# Side-chain replacements in a minibinder against a bacterial UspA domain protein

A tryptophan near the N terminus of the target, a bacterial UspA domain-containing protein, marked one end of the binding site. From there the site extended across a partly hydrophobic helix and a strand that paired with the second strand of a 71-residue minibinder. All structures and changes in binding were computed, not measured.

Target sequence: MPWKKILVPVKGTAVDPDVVRLAITIGKPSKAQITAIHVIEVRWNLALDAVLEDELDRGEELLANAAKVGEQAGGTLLTELLQAREAAAAIVDTARAQGTDLILLGMPYRTRLGKVYVGRTVQDVYVTAPCSVLAYRQEEPK

Starting binder sequence: MKEITYEEALELLKKKGAYIQAYRARDKRTGEIRIATLALSKEEAESEEGREILKDINEDLFEILEPIESN

Predicted starting complex, target first:
């Protein structure tokens, strides 16, 4: 695997640990820099730099847990916590600014009427990403 | 704030000009069955490097059980 910079958005879903472990596995051959990010979406009626203490605390814990999973899988994660109006835009902007080679996304399993659905953040990253994207989900919950 | 189906998402990627590989695969690390969707830009997919990336993923990470989509 020749990817050298991998970006892993996390939001606290059950699939996040699997995605982190996959990133470590994918990044080993090239000794990739792996960055986990969490984006706090700030409602339009608040200032973008509003101090959202509960969201900050949750985001820090979420990223600390991701870093522990990465360490247990034999790798090291960088972590970043961001605030933005839209998560997908922040993910794509970070990927562009950092020269990301791969965005690795986890998707929750979501079905309705026999069809699988894709969430808005994943949809928007697919359309706008400046690099390769791998989206990863369970076929069915256990 | 409309969600789209997985099939609709694949069509959006194709309209953007992305090269995609989507498949049902066994994750070689965990043994669990997963749905993986890989999308490359047109420029990456046409490059020799991009072709090697696709090959490495398919050979190193996953046992492909069933292809879903590719272009």
């Amino acid at each position: 695997m020749p990817w050298k910079k991998i970006l892993v958005p996390v939001k606290g879903t059950a699939v996040d640990p699997d995605v982190v472990r996959l990133a470590i596995t994918i990044g080993k051959p090239s000794k990739a820099q792996i960055t986990a990010i969490h984006v706090i979406e700030v409602r339009w009626n608040l200032a973008l730099d509003a101090v959202l203490e509960d969201e900050l605390d949750r985001g820090e814990e979420l990223l600390a847990n991701a870093a522990k999973v990465g360490e247990q899988a034999g790798g090291t994660l960088l972590t970043e916590l961001l605030q933005a109006r839209e998560a997908a835009a922040a993910i794509v902007d970070t990927a562009r600014a950092q020269g990301t080679d791969l965005i690795l996304l986890g998707m929750p399993y979501r079905t309705r009427l026999g069809k699988v659905y894709v969430g808005r953040t994943v949809q928007d990253v697919y359309v706008t990403a400046p690099c390769s994207v791998l989206a990863y989900r369970q076929e069915e919950p256990k | 704030m409309k969600e789209i189906t997985y099939e609709e998402a694949l069509e959006l990627l194709k309209k953007k000009g992305a090269y995609i590989q989507a498949y049902r695969a066994r994750d070689k690390r965990t043994g669990e069955i997963r749905i993986a969707t890989l999308a490359l830009s047109k420029e990456e997919a046409e490059s020799e490097e991009g072709r090697e990336i696709l090959k490495d993923i398919n050979e190193d990470l996953f046992e492909i059980l069933e292809p879903i989509e590719s272009n």

Each candidate carried one replacement and was compared with the parent sequence, meaning the best design up to that point.

## Phenylalanine in place of Leu38

Binder Leu38, in the second strand, rested against target Leu134. With phenylalanine there, the predicted grip on the target tightened.

The binder shifted, and the ring reached target Leu22 and Tyr136 as well as Leu134. The larger side chain probably filled more of the hydrophobic space between the target's helix and strand. Phe38 was carried forward.

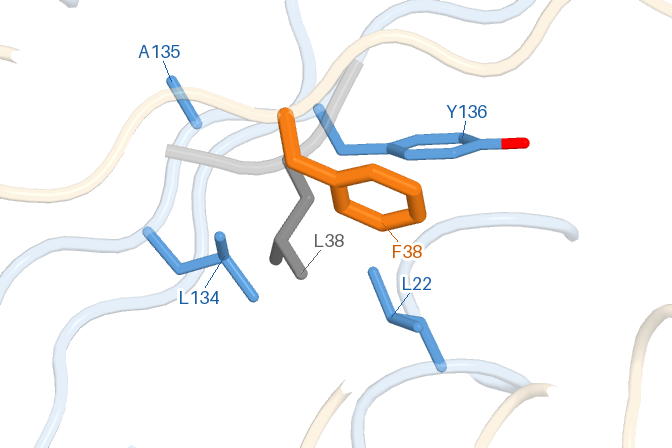
Phenylalanine (orange) in place of Leu38 (gray), with target Leu22, Leu134, Ala135 and Tyr136 (blue) and the old binder laid onto the new pose. These views use one predicted model apiece and draw its polar contacts as dashes; the text goes by what most predictions agree on, which may be fewer bonds.

## Glutamate in place of Leu61

Leu61, in the binder's third helix, lay against target Arg21 and Leu22. The glutamate candidate's predicted binding fell far short of the parent sequence's.

No reliable bound arrangement emerged. Although an arginine was nearby, putting a charge against Leu22 may have cost more than a salt bridge could repay. Leu61 was retained.

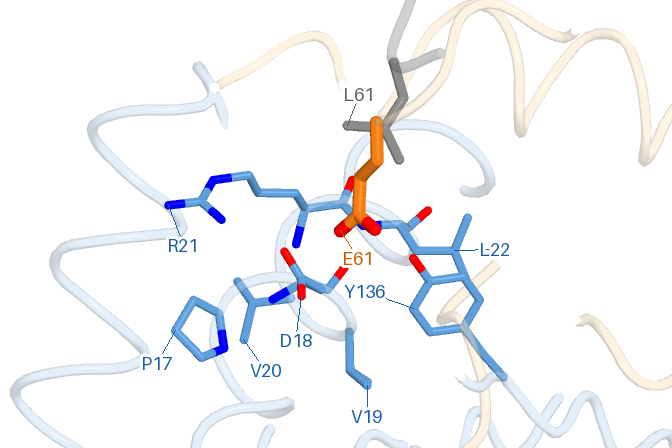
Glutamate in place of Leu61, laid onto the earlier pose near target Asp18, Arg21, Leu22 and Tyr136.

## Phenylalanine in place of Gly50

Gly50, in the binder's third helix, had no consistent contact with the target. Phenylalanine at this position pushed predicted binding upward.

The new ring met target Trp3 and the binder repositioned. Covering part of that large aromatic side chain, which glycine could not do, was the likely benefit. Phe50 joined the parent sequence.

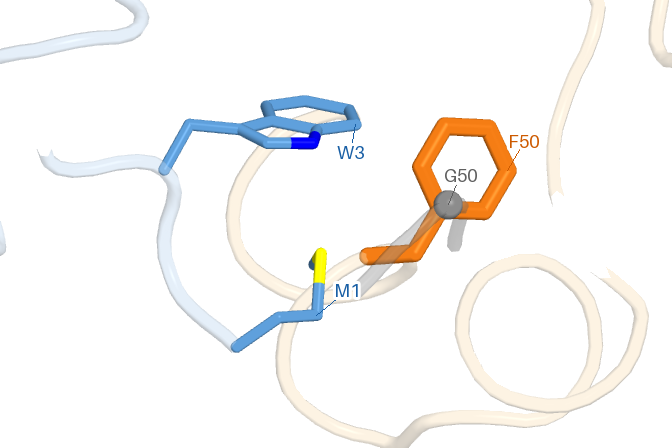
Phenylalanine in place of Gly50, with target Met1 and Trp3.

## Leucine in place of Ala39

Ala39, in the binder's second strand, shared a backbone hydrogen bond with target Val133. The leucine candidate's modelled grip loosened.

Leucine touched target Met107 and Ala135, and its backbone bonded to Ala135 instead of Val133. The added bulk appeared to disturb the strand pairing, so Ala39 was kept.

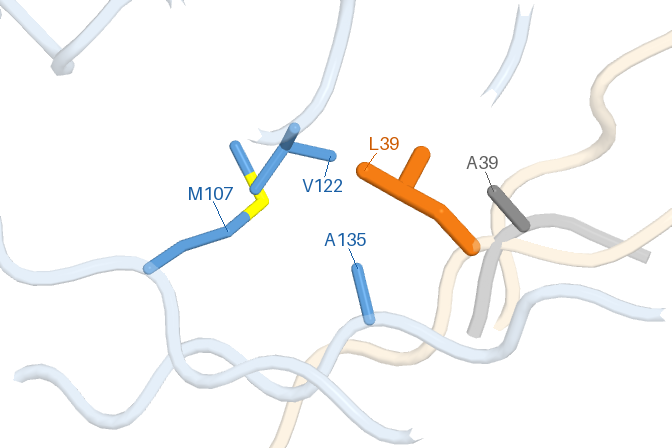
Leucine in place of Ala39, with target Met107, Val122 and Ala135 and the old binder laid onto the new pose.

## Tryptophan in place of Glu3

Glu3, in the binder's N-terminal loop, formed salt bridges with target Arg110 and Arg112. In computed binding, the tryptophan candidate outperformed the parent sequence.

The indole lay against target Tyr109, Arg110, Tyr117, Val118 and Gly119, and the backbone of neighbouring binder Lys2 gained a hydrogen bond to target Gln123. This broad contact was probably worth more than salt bridges open to water. Binder Trp3 was adopted.

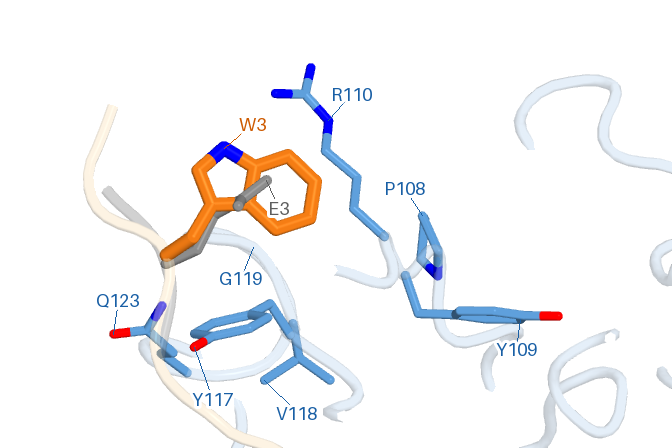
Tryptophan in place of Glu3, with target Tyr109, Arg110, Tyr117, Val118 and Gly119.

## Valine in place of Ile4

Binder Ile4, in the same loop, made a backbone hydrogen bond with target Val118 and touched target Gln123. Valine pushed predicted binding sharply downward.

Both local contacts survived, so they did not explain the size of the drop. Farther along, binder Ala9 lost contact with target Tyr126, and binder Lys16 lost hydrogen bonds to the target backbone at Tyr126 and Ala129. Isoleucine may have helped seat the binder's first helix, and it was retained.

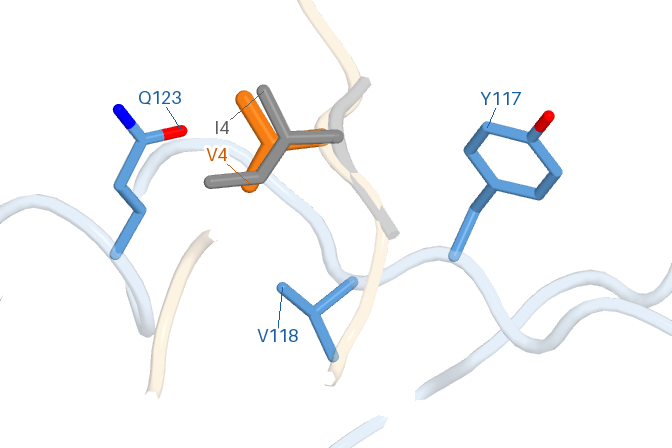
Valine in place of Ile4, with target Tyr117, Val118 and Gln123.

## Glutamate in place of Ile33

Ile33, early in the binder's second strand, leaned on target Glu139 and shared a backbone hydrogen bond with it. With glutamate, the predicted grip loosened greatly.

The new residue only grazed Glu139, the hydrogen bond disappeared, and binder Ile35 also lost contact with Glu139. Repulsion between the carboxylates plausibly opened this end of the strand pair. Ile33 stayed.

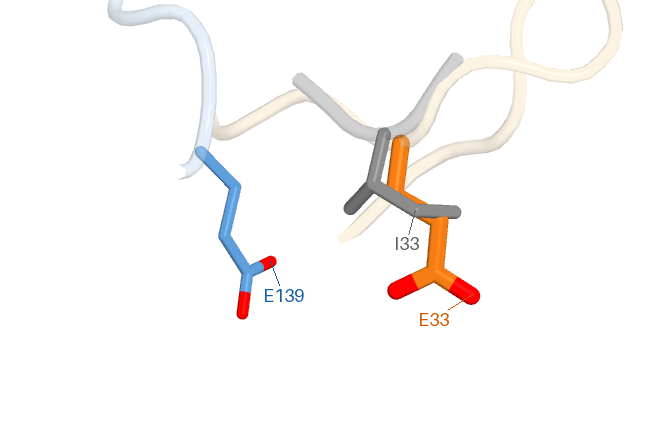
Glutamate in place of Ile33, with target Glu139.

## Histidine in place of Leu40

Binder Leu40, at the other end of that strand, sat against target Trp3. The histidine candidate underperformed the parent sequence by a wide margin in predicted binding.

The complex could not be modelled with confidence, leaving no new contacts to interpret. A more polar, rigid ring may have been a poor substitute for leucine beside the target's indole. Leu40 was kept.

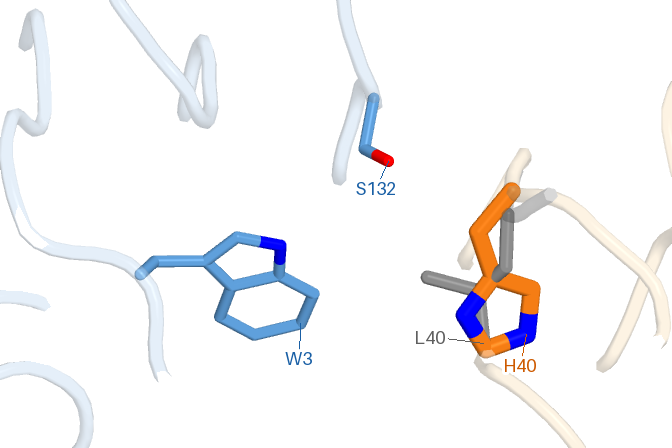
Histidine in place of Leu40, with target Trp3 and Ser132.

## Asparagine in place of Arg24

Arg24, in the binder's first strand, formed a salt bridge with target Glu139. Asparagine drove computed binding far downward.

The short, neutral side chain found no lasting partner. Binder Ile33 also lost its backbone bond and packing with Glu139, and binder Arg29 parted from target Arg21. The salt bridge therefore seemed to secure the nearby strand pairing, and Arg24 was retained.

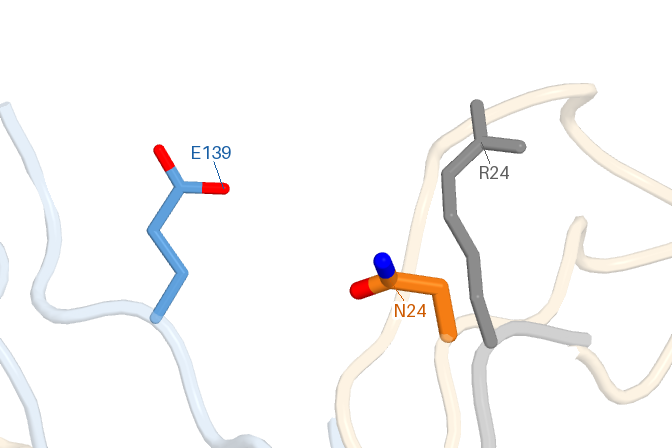
Asparagine in place of Arg24, with target Glu139.

## Glutamate in place of Ala9

Ala9, in the binder's first helix, touched target Tyr126. The glutamate candidate's modelled grip was much looser.

Glutamate nevertheless contacted target Val118, hydrogen-bonded to Tyr126 and formed a salt bridge with Arg137, while binder Tyr6 lost contact with target Met107. The cost of stripping water from a carboxylate in this largely nonpolar space probably outweighed the added bonds. Ala9 stayed.

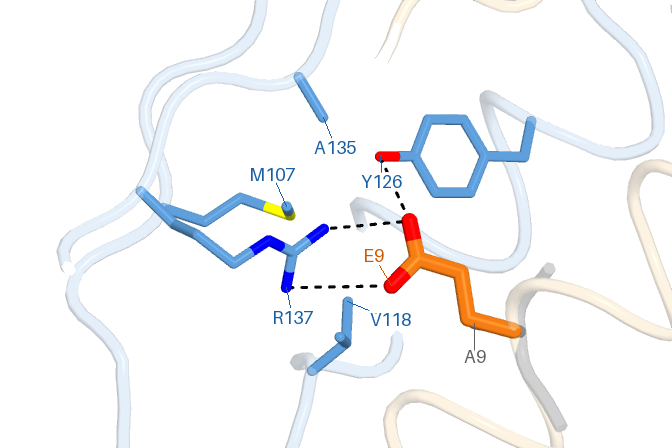
Glutamate in place of Ala9, with target Met107, Val118, Tyr126 and Arg137.

## Tyrosine in place of Trp3

Binder Trp3 spanned target Tyr109, Arg110, Tyr117, Val118 and Gly119. In predicted binding, the tyrosine candidate underperformed the parent sequence.

Tyrosine kept most of these contacts and added a hydrogen bond to Arg110, but it did not reach Tyr109. In this background, the bond apparently did not fully offset the smaller ring. Tryptophan was retained.

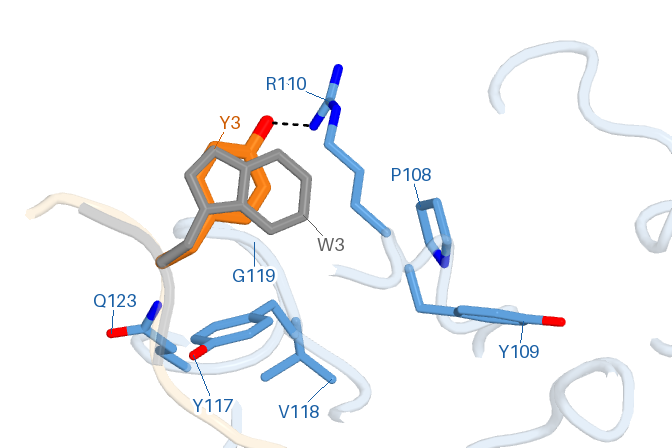
Tyrosine in place of binder Trp3, with target Tyr109, Arg110, Tyr117, Val118 and Gly119.

## Threonine in place of Ile35

Ile35, in the binder's second strand, made a backbone hydrogen bond with target Arg137 and lay against both Arg137 and Glu139. Threonine pushed predicted binding steeply downward.

The binder moved, and this position kept only its contact with Glu139. Both residues suit a strand, so the likelier cause was the loss of nonpolar surface against the arginine's long side chain. Ile35 was kept.

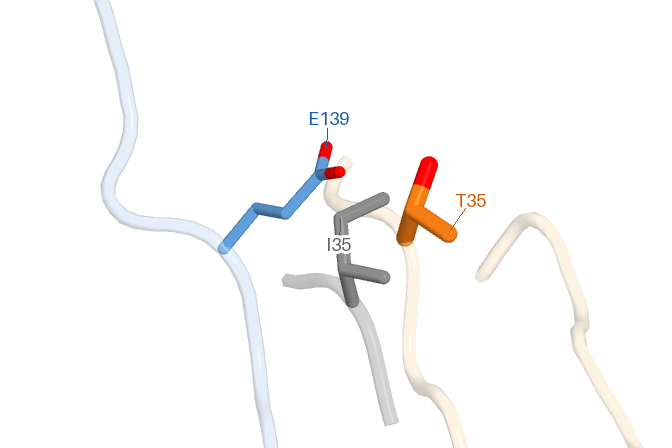
Threonine in place of Ile35, with target Glu139 and the old binder laid onto the new pose.

## Leucine in place of Ala36

Binder Ala36, midway along the same strand, only brushed target Leu134, Ala135 and Tyr136. With leucine, the computed grip tightened.

Leucine settled against Tyr136, probably filling space that alanine had left open. Binder Asp60 gained a hydrogen bond to target Thr25 as binder Leu61 lost contact with it, and binder Phe62 reached target Asp18. Leu36 was carried forward.

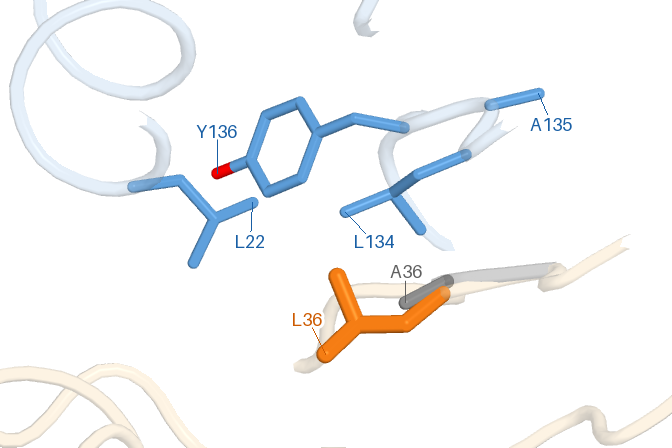
Leucine in place of Ala36, with target Leu22, Leu134, Ala135 and Tyr136.

## Tyrosine in place of Trp3, with Leu36 present

In the updated parent sequence, binder Trp3 still covered the target patch around Tyr109, Arg110 and Tyr117. The tyrosine candidate's predicted binding roughly paralleled that of the parent.

Tyrosine again traded the Tyr109 contact for a hydrogen bond to Arg110. The value of that trade seemed to depend on the rest of the binder, although the contacts did not show why. Tryptophan remained in place.

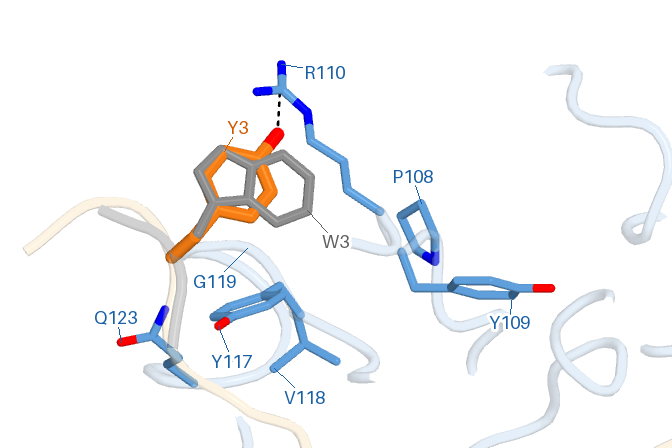
Tyrosine in place of binder Trp3, near target Tyr109, Arg110, Tyr117 and Gln123.

## Alanine in place of Ile57

Ile57, in the binder's third helix, nestled against target Leu22 and Ile26. Alanine pushed modelled binding downward.

The methyl group reached neither residue and only skimmed target Thr25. Binder Asp60 lost its contacts with Thr25, while binder Leu61 regained one. The truncation probably left a gap between the two helices, and Ile57 was retained.

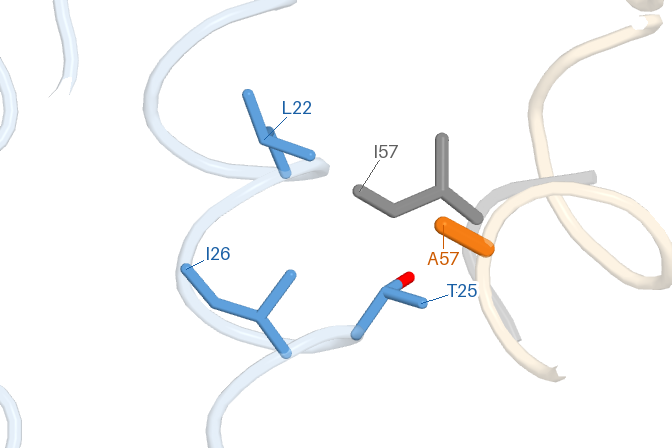
Alanine in place of Ile57, with target Leu22, Thr25 and Ile26.

## Valine in place of Phe50

In this parent sequence, Phe50 of the binder's third helix made only glancing contact with target Met1 and Trp3. The valine candidate's predicted grip loosened.

Valine kept a marginal contact with target Trp3 alone, and binder Phe62 lost contact with target Asp18. Such light contacts explained little, but the lower ranking of both glycine and valine suggested that a large side chain sheltered this edge better. Phe50 stayed.

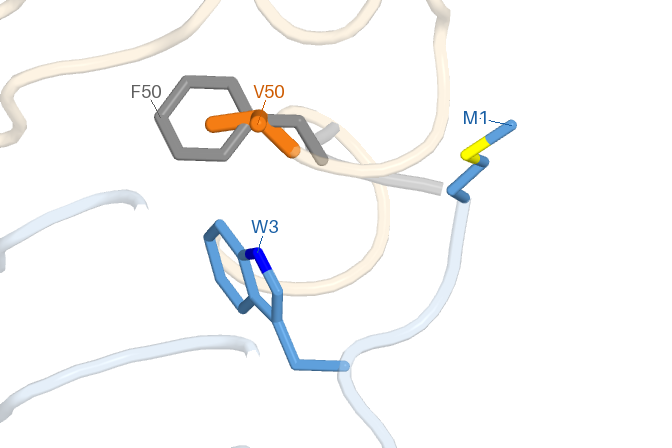
Valine in place of Phe50, with target Met1 and Trp3.

## The resulting design

The best design combined tryptophan in place of Glu3, leucine in place of Ala36, and phenylalanine in place of both Leu38 and Gly50. Its predicted binding was far better than that of the starting binder, and its interface was modelled with confidence.

Final binder sequence: MKWITYEEALELLKKKGAYIQAYRARDKRTGEIRILTFALSKEEAESEEFREILKDINEDLFEILEPIESN

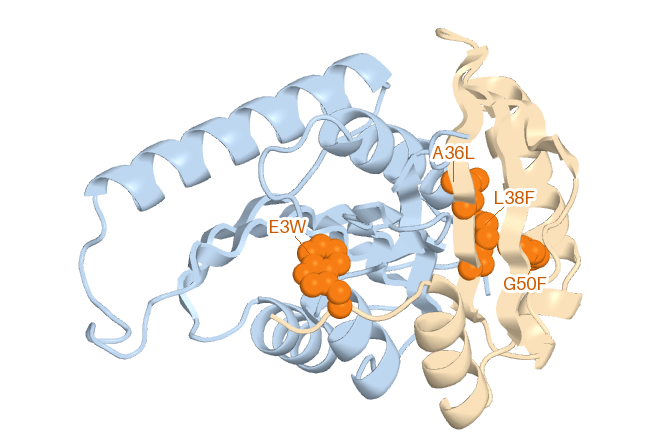
The whole final complex, with the target pale blue, the binder pale orange and the side chains that differ from the start as orange spheres.

## What the predictions favored at this site

The predictions favored a binder strand paired with the target from Val133 to Glu139 through the backbones of binder positions 33, 35, 37 and 39. Along that strand they preferred isoleucine at 33 and 35, larger hydrophobic side chains at 36 and 38 over target Tyr136 and Leu134, and a small residue at 39. An arginine at binder position 24 complemented target Glu139.

On one flank, target Trp3 was best matched by leucine at binder position 40 and phenylalanine at 50, and the target helix bearing Leu22 and Ile26 by bulky aliphatic residues at 57 and 61. On the other flank, the preferred binder had an aromatic ring at position 3, most consistently tryptophan, together with isoleucine at 4 and alanine at 9.

The changes to avoid were glutamate against nonpolar surfaces or opposite target Glu139, loss of the arginine at 24, more polar residues at 35 and 40, smaller side chains at 4, 50 and 57, and bulk at 39. Added contacts alone did not ensure stronger predicted binding. The gains came from added hydrophobic surface that left the strand pairing intact.